# Mutational analysis of a minibinder against a Caulobacter DUF7673 protein

The target was a DUF7673 domain-containing protein from Caulobacter. Its binding site was a largely helical surface of aromatic and aliphatic side chains, bordered by loops and polar residues. No binding measurements informed this account; all structures and outcomes were predicted.

Target sequence: MCVIARDLNESDSAMPMDEETQIALSRLVALAMDDTGASKAAADFLLAWWNAGDLGGFDLTQLWLLDDLAAGDMIQVFAFVARNNVYPDVVMDRAEIEALVRRWRPDQALAD

Starting binder, 65 residues: MGESPRERFIEFIKEDIKKALDGEPLSKRQLTIMLEFLEVLIDVDPDDEEANALMARVRRKLAEQ

A model of the two together, with the target as the first chain:
Amino acid sequence: MCVIARDLNESDSAMPMDEETQIALSRLVALAMDDTGASKAAADFLLAWWNAGDLGGFDLTQLWLLDDLAAGDMIQVFAFVARNNVYPDVVMDRAEIEALVRRWRPDQALAD
Amino acid sequence: MGESPRERFIEFIKEDIKKALDGEPLSKRQLTIMLEFLEVLIDVDPDDEEANALMARVRRKLAEQ
Repeated sequence: MCVIARDLNESDSAMPMDEETQIALSRLVALAMDDTGASKAAADFLLAWWNAGDLGGFDLTQLWLLDDLAAGDMIQVFAFVARNNVYPDVVMDRAEIEALVRRWRPDQALAD
Repeated sequence: MGESPRERFIEFIKEDIKKALDGEPLSKRQLTIMLEFLEVLIDVDPDDEEANALMARVRRKLAEQ
């Protein structure tokens, strides 16, 4: 487990996600912040996890845009989501989620 | 948020796979990725009849490759 415990009194909460899955999620988030077709596919997956009803639009036929590493990372995160009933902000920075919404779902950020 | 994010996301994934299987022919790579998603779902709930039926369809299409 690779947890950084620098300030015991101000440490973030323990992560309920194992290290392998945390690394996979971090790579997906970094990919989703880029500006490629693979970036859009990664973002669509993460936003569907956050709020499938309002932010859905994930299309499995777009997964061919991912290289093998990214596709594997996505499956790893999906396995966690399927076994654990948590929202993404428990395991990733909420600011990152909000950035994905602004970048890939701007109409949702405006008025709707 | 009365519904769990897990349940809503699983439903979207199953619907997406079903639509893809009903549509245009899929590549071996796409089918393999779908197989991996379905393996996760079946591991979580082995009695999920829909997931098992989708798995059978994916495996059949892979065998035809």

The binder initially engaged the site through two helices. On helix 1, F9 lay against target F45, A48, W49, F78 and V81, while I13 met target F58 and F78. On helix 2, F37 occupied a hydrophobic patch around target L63 and I75. Each trial mutated the best design so far, termed the template, and was compared with it.

## Trial 1: R6Y and R8H

Modelled with the target, the R6Y/R8H variant seemed about as strong a binder as the starting design, which remained the template. Binder R6 had hydrogen-bonded to the backbone of target A82. The tyrosine instead rested against target F78, V81 and A82 and bonded through its backbone to N85, possibly an even exchange. Binder position 8 only grazed the target in either form.

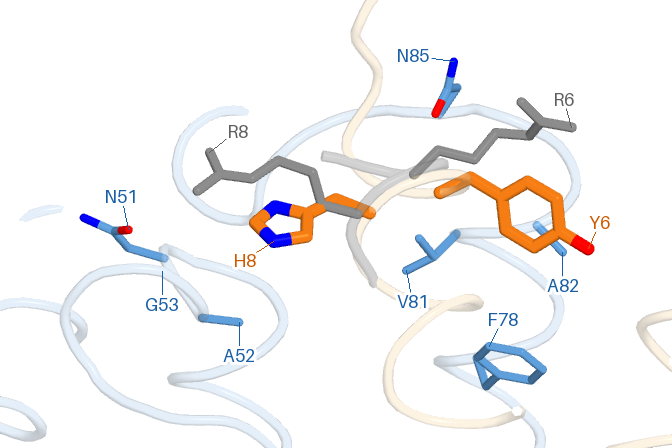
R6Y and R8H beside target A52, F78, V81, A82 and N85, with old side chains gray, new ones orange and target residues blue. These views use one predicted model apiece and draw its polar contacts as dashes; some don't hold up in repeat predictions, and the text doesn't count them.

## Trial 2: I33K, F37Y and V44D

For I33K, F37Y and V44D, the model expected binding to fall sharply. The variant could not be placed reliably on the target. The original residues had made nonpolar contacts, I33 with target L63, F37 with the surrounding patch and V44 with target A82, so the cost of burying charged or polar groups was a plausible cause.

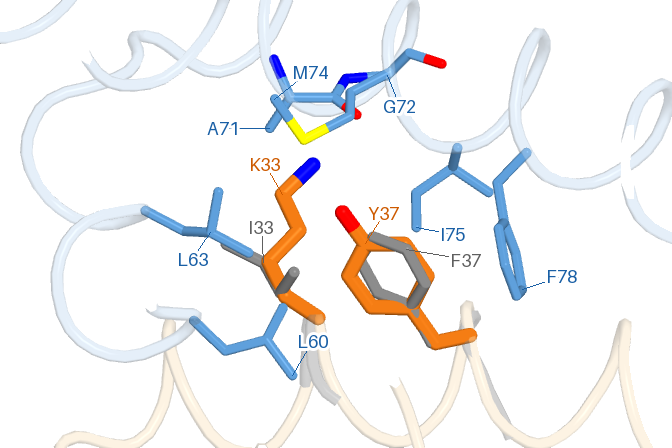
F37Y and I33K superimposed on the template's pose, near target L60, L63, I75 and F78.

## Trial 3: E36N and V44Q

With E36N and V44Q, predicted binding was much lower, and again no dependable complex emerged. Binder E36 had touched target I75, and V44 had touched target A82. Amides may have suited these nonpolar partners poorly, although the two effects could not be separated.

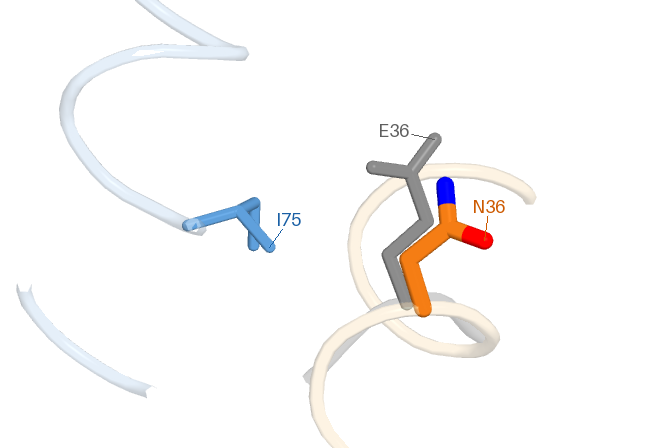
E36N overlaid on the template's pose, beside target I75.

## Trial 4: I10K, I17V and E36P

The combination of I10K, I17V and E36P was computed to be essentially inconsequential and was not retained. Binder position 10 lost target A82, but V17 still reached target L60 and P36 still met target I75. New contacts from binder I33 and M34 may have offset the losses, even though proline usually strains a helix.

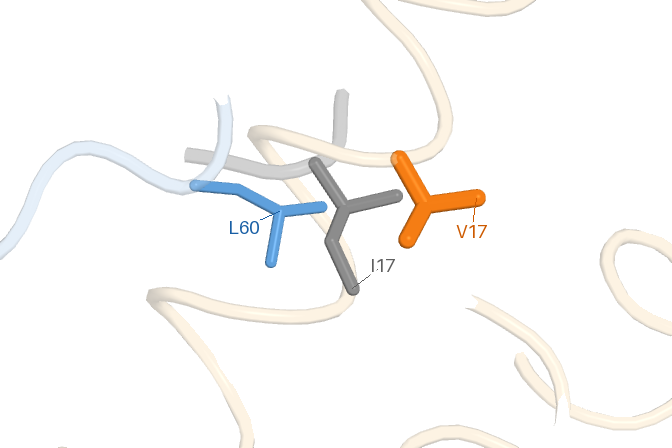
I17V beside target L60.

## Trial 5: F12M and E36M

Together, F12M and E36M increased the binder's predicted affinity, and the variant became the template. Whereas binder F12 had leaned on target A52, the flexible methionine reached target A48 and F58, and binder F37 also gained contact with F58. M36 kept its contact with target I75 while removing a charge from beside it. Either mutation could have improved the hydrophobic fit.

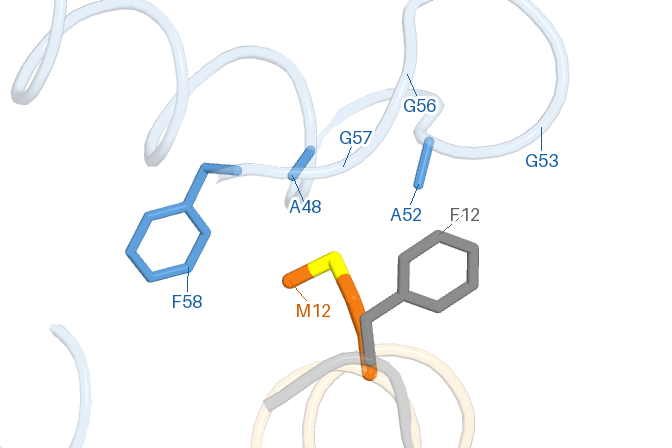
F12M among target A48, A52, G57 and F58.

## Trial 6: L26M, I33V and F37Q

Given L26M, I33V and F37Q, modelled binding dropped steeply, leaving no trustworthy pose. Binder L26 had been peripheral and I33 had met target L63, while F37 had contacted target F45, F58, L60, L63, M74, I75 and F78. Placing a polar glutamine in that environment seemed the likeliest cause.

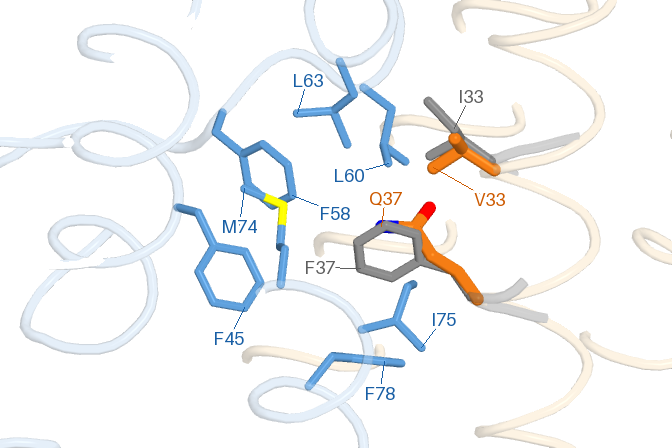
F37Q and I33V laid onto the template's pose, amid target F58, L60, L63, I75 and F78.

## Trial 7: R6H and I13M

In the modelled complex, the R6H/I13M variant appeared to be a weaker binder. H6 hydrogen-bonded to target N85 and touched V81, but gave up the arginine's contacts with A82 and N84. Binder P5 also lost target N85 and V86. Since M13 kept its partners and added target L60, the loosened start of helix 1 was the more apparent defect.

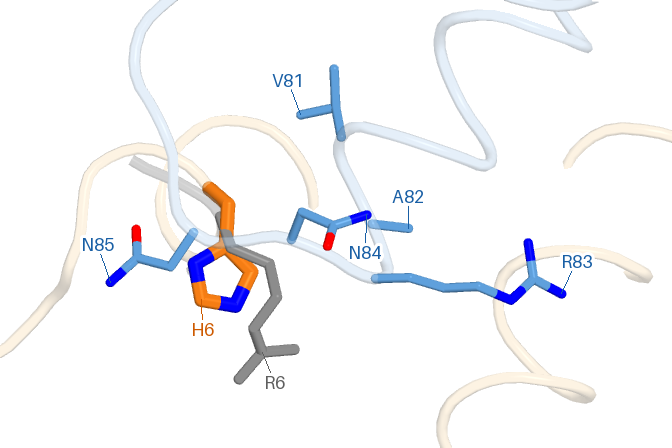
R6H alongside target residues V81 to N85.

## Trial 8: S4L, P5M and V44W

Binding was expected to fall with S4L, P5M and V44W. Leucine could not reproduce the hydrogen bond from binder S4 to target N85, and M5 merely brushed target Y87, where proline had fitted against N85, V86 and Y87. A new bond from binder W44 to the backbone of target A82 apparently did not compensate.

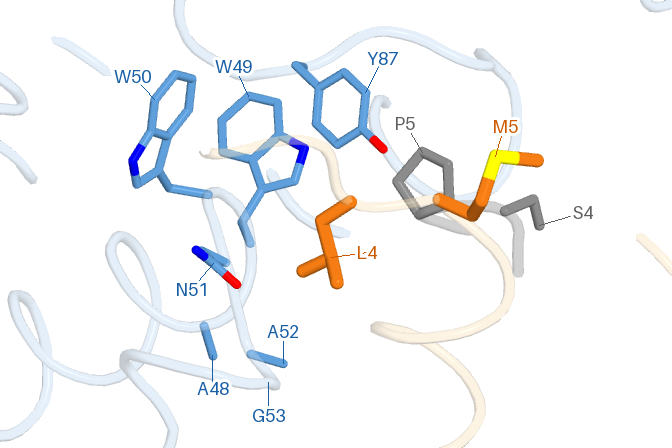
P5M and S4L shown with target W49, A52 and Y87.

## Trial 9: R6S, I13F and F37I

For R6S, I13F and F37I, computed binding was higher, and all three entered the template. Binder S6 added a hydrogen bond to target N85. F13 retained target F58 and F78 and extended to F45 and L60, while the smaller I37 kept only I75 and F78. In effect, an aromatic ring had moved from helix 2 to helix 1, suggesting that the two mutations were complementary. Binder I33 and M34 also gained target W64.

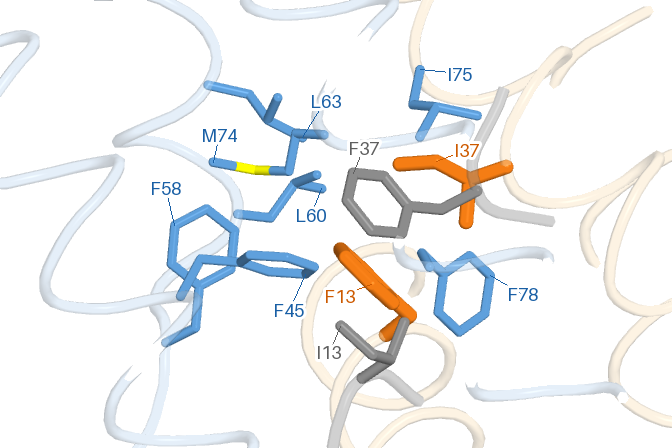
F37I and I13F against target F45, F58, L60, I75 and F78.

## Trial 10: R8M, F13Y and I37F

The model judged R8M, F13Y and I37F strongly detrimental. Binder Y13 lost target F45 and L60, although F37 gained target L63; position 8 had been marginal already. The tyrosine hydroxyl may have been unwelcome in this nonpolar region, or rings at both 13 and 37 may have crowded each other.

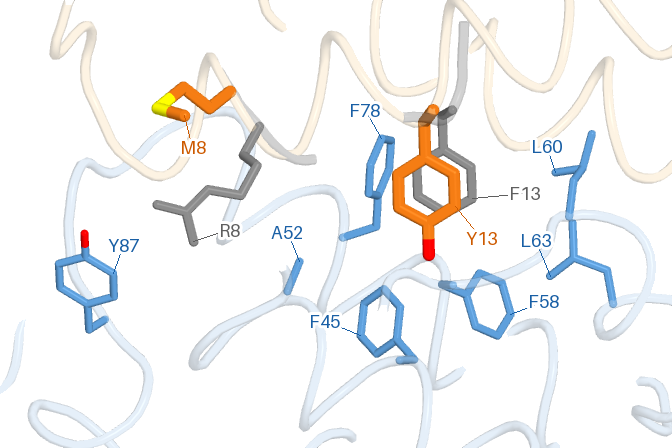
F13Y and R8M with target F45, A52, F58, L60 and F78.

## Trial 11: F9M, D16G and M34F

Introducing F9M, D16G and M34F raised predicted affinity and produced a new template. M9 kept the phenylalanine's partners except target F78. D16G sacrificed a hydrogen bond to the backbone of target L60 but removed a negative charge near target D59, plausibly relieving repulsion. F34 lost target L60 while offering target W64 an aromatic partner. The individual contributions were unresolved.

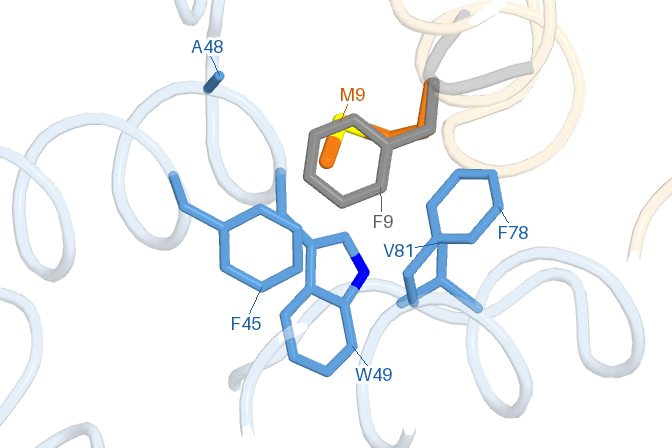
F9M facing target F45, A48, W49, F78 and V81.

## Trial 12: E3I and S6I

With E3I and S6I in place, predicted binding dropped markedly. Binder E3 had scarcely reached the target, whereas S6 had hydrogen-bonded to target N85 and the backbone of V81. I6 made broader nonpolar contact but lost these bonds, and binder S4 and P5 also disengaged from target N85. The branched side chain may have displaced this end of the helix.

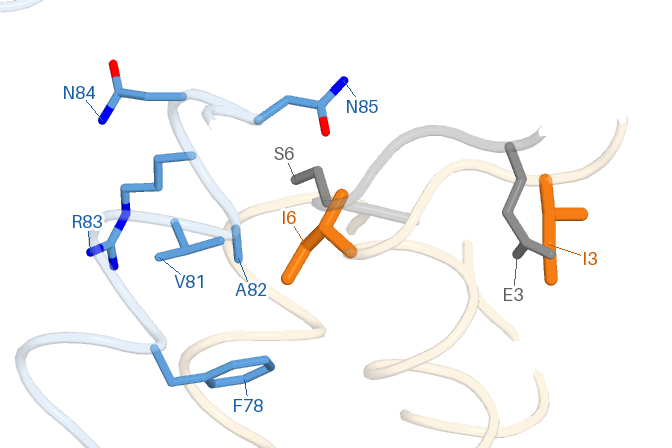
S6I and E3I shown with target F78, V81, A82 and N85.

## Trial 13: S6I, R29F and I33V

The S6I/R29F/I33V variant was modelled as a far weaker binder, with no reliable orientation. Besides removing the serine hydroxyl, the mutations shortened binder I33, a partner of target W64. They also eliminated binder R29, whose salt bridge to target D68 and hydrogen bond to the L66 backbone a phenyl ring could not replace. Any of these might have contributed.

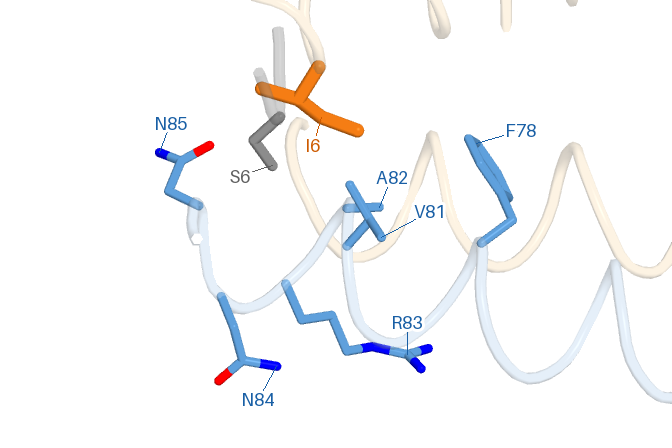
S6I near target F78, V81, A82 and N85.

## Trial 14: F13D, L26A and I37F

For F13D, L26A and I37F, the model anticipated a large fall in binding. Binder D13 lost target F45 and F58 and brought a carboxylate against L60 and F78, probably at a considerable desolvation cost. The added contacts of F37 with target L60 and L63 did not rescue the variant. Binder L26 had only skimmed target W64.

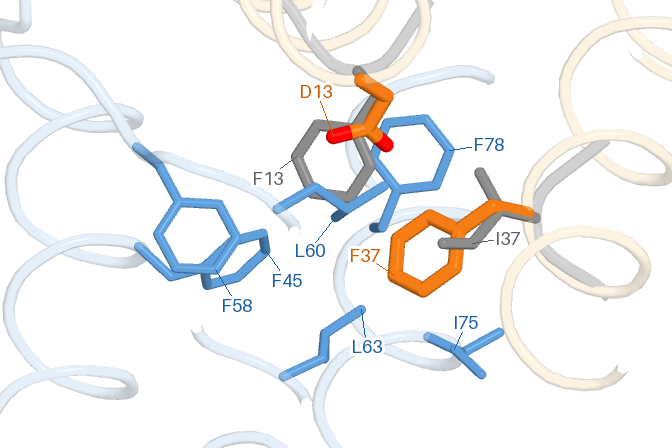
I37F and F13D among target F45, F58, L60, L63 and F78.

## Trial 15: F13R and R29L

Predicted binding was far lower for F13R and R29L, and the complex could not be modelled with confidence. The pair replaced the ring facing target F45, F58, L60 and F78 with a charge, and removed the charge facing target D68. Both were plausible mismatches.

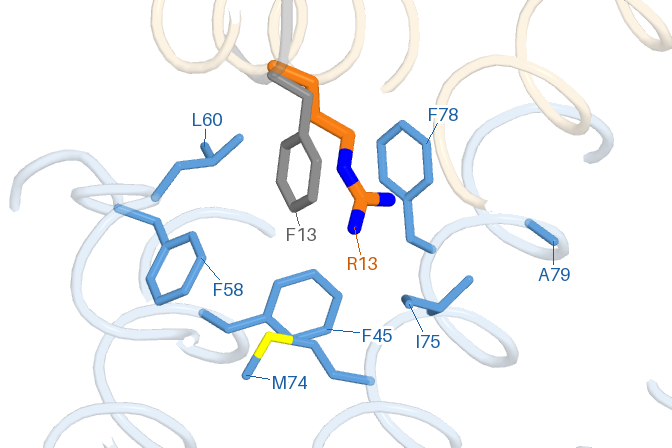
F13R superimposed on the template's pose, near target F45, F58, L60 and F78.

## Trial 16: S4T, F34L and V40I

The computed verdict on S4T, F34L and V40I was roughly neutral, so the template stood. Binder T4 preserved the hydrogen bond to target N85, L34 still met target W64, and I40 still lay against target F78 and A79. Each mutation conserved the polar or hydrophobic character of its position, which probably explained the tolerance.

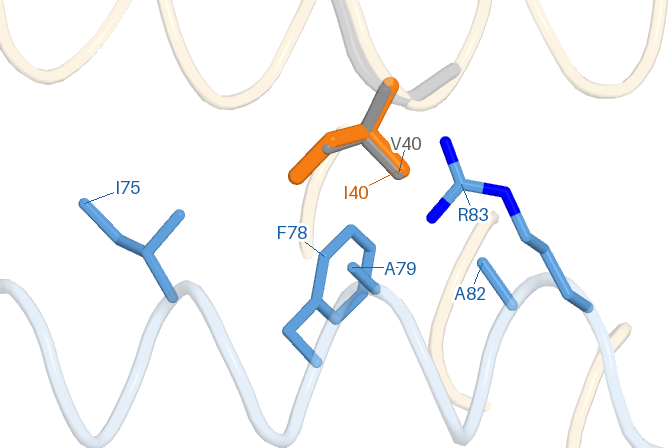
V40I beside target I75, F78, A79 and A82.

## The final design and the target's preferences

The best design came from trial 11 and was predicted to bind far better than the starting binder, with a confidently modelled interface. It carried R6S, F9M, F12M, I13F, D16G, M34F, E36M and F37I.

Final sequence: MGESPSERMIEMFKEGIKKALDGEPLSKRQLTIFLMILEVLIDVDPDDEEANALMARVRRKLAEQ

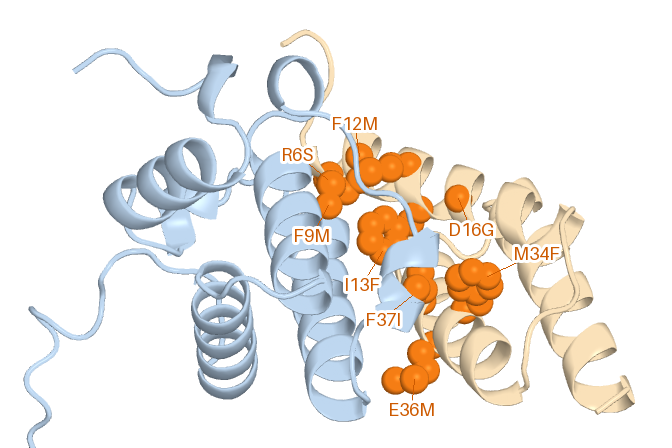
The final complex, with the target pale blue, the binder pale orange and side chains differing from the start as orange spheres.

The predictions favored a hydrophobic centre, with binder M9, M12, F13 and I17 covering target F45, A48, W49, F58 and L60. On helix 2, nonpolar residues at 33 and 34 met target W64, and those at 36, 37, 40, 41 and 44 followed the target helix from I75 to A82. The preferred pairing was phenylalanine at 13 with isoleucine at 37. At the rim, the favored design had small hydroxyl-bearing residues at 4 and 6 and proline at 5 beside target N85, salt bridges from R29 and D43 to target D68 and R83, and no acid at 16 near target D59.

The predictions disfavored designs with polar or charged replacements at binder positions 13, 33, 37 or 44, isoleucine at 6, larger nonpolar residues at 4 and 5, or loss of R29. Because every trial combined mutations, these preferences remained inferences at each individual position.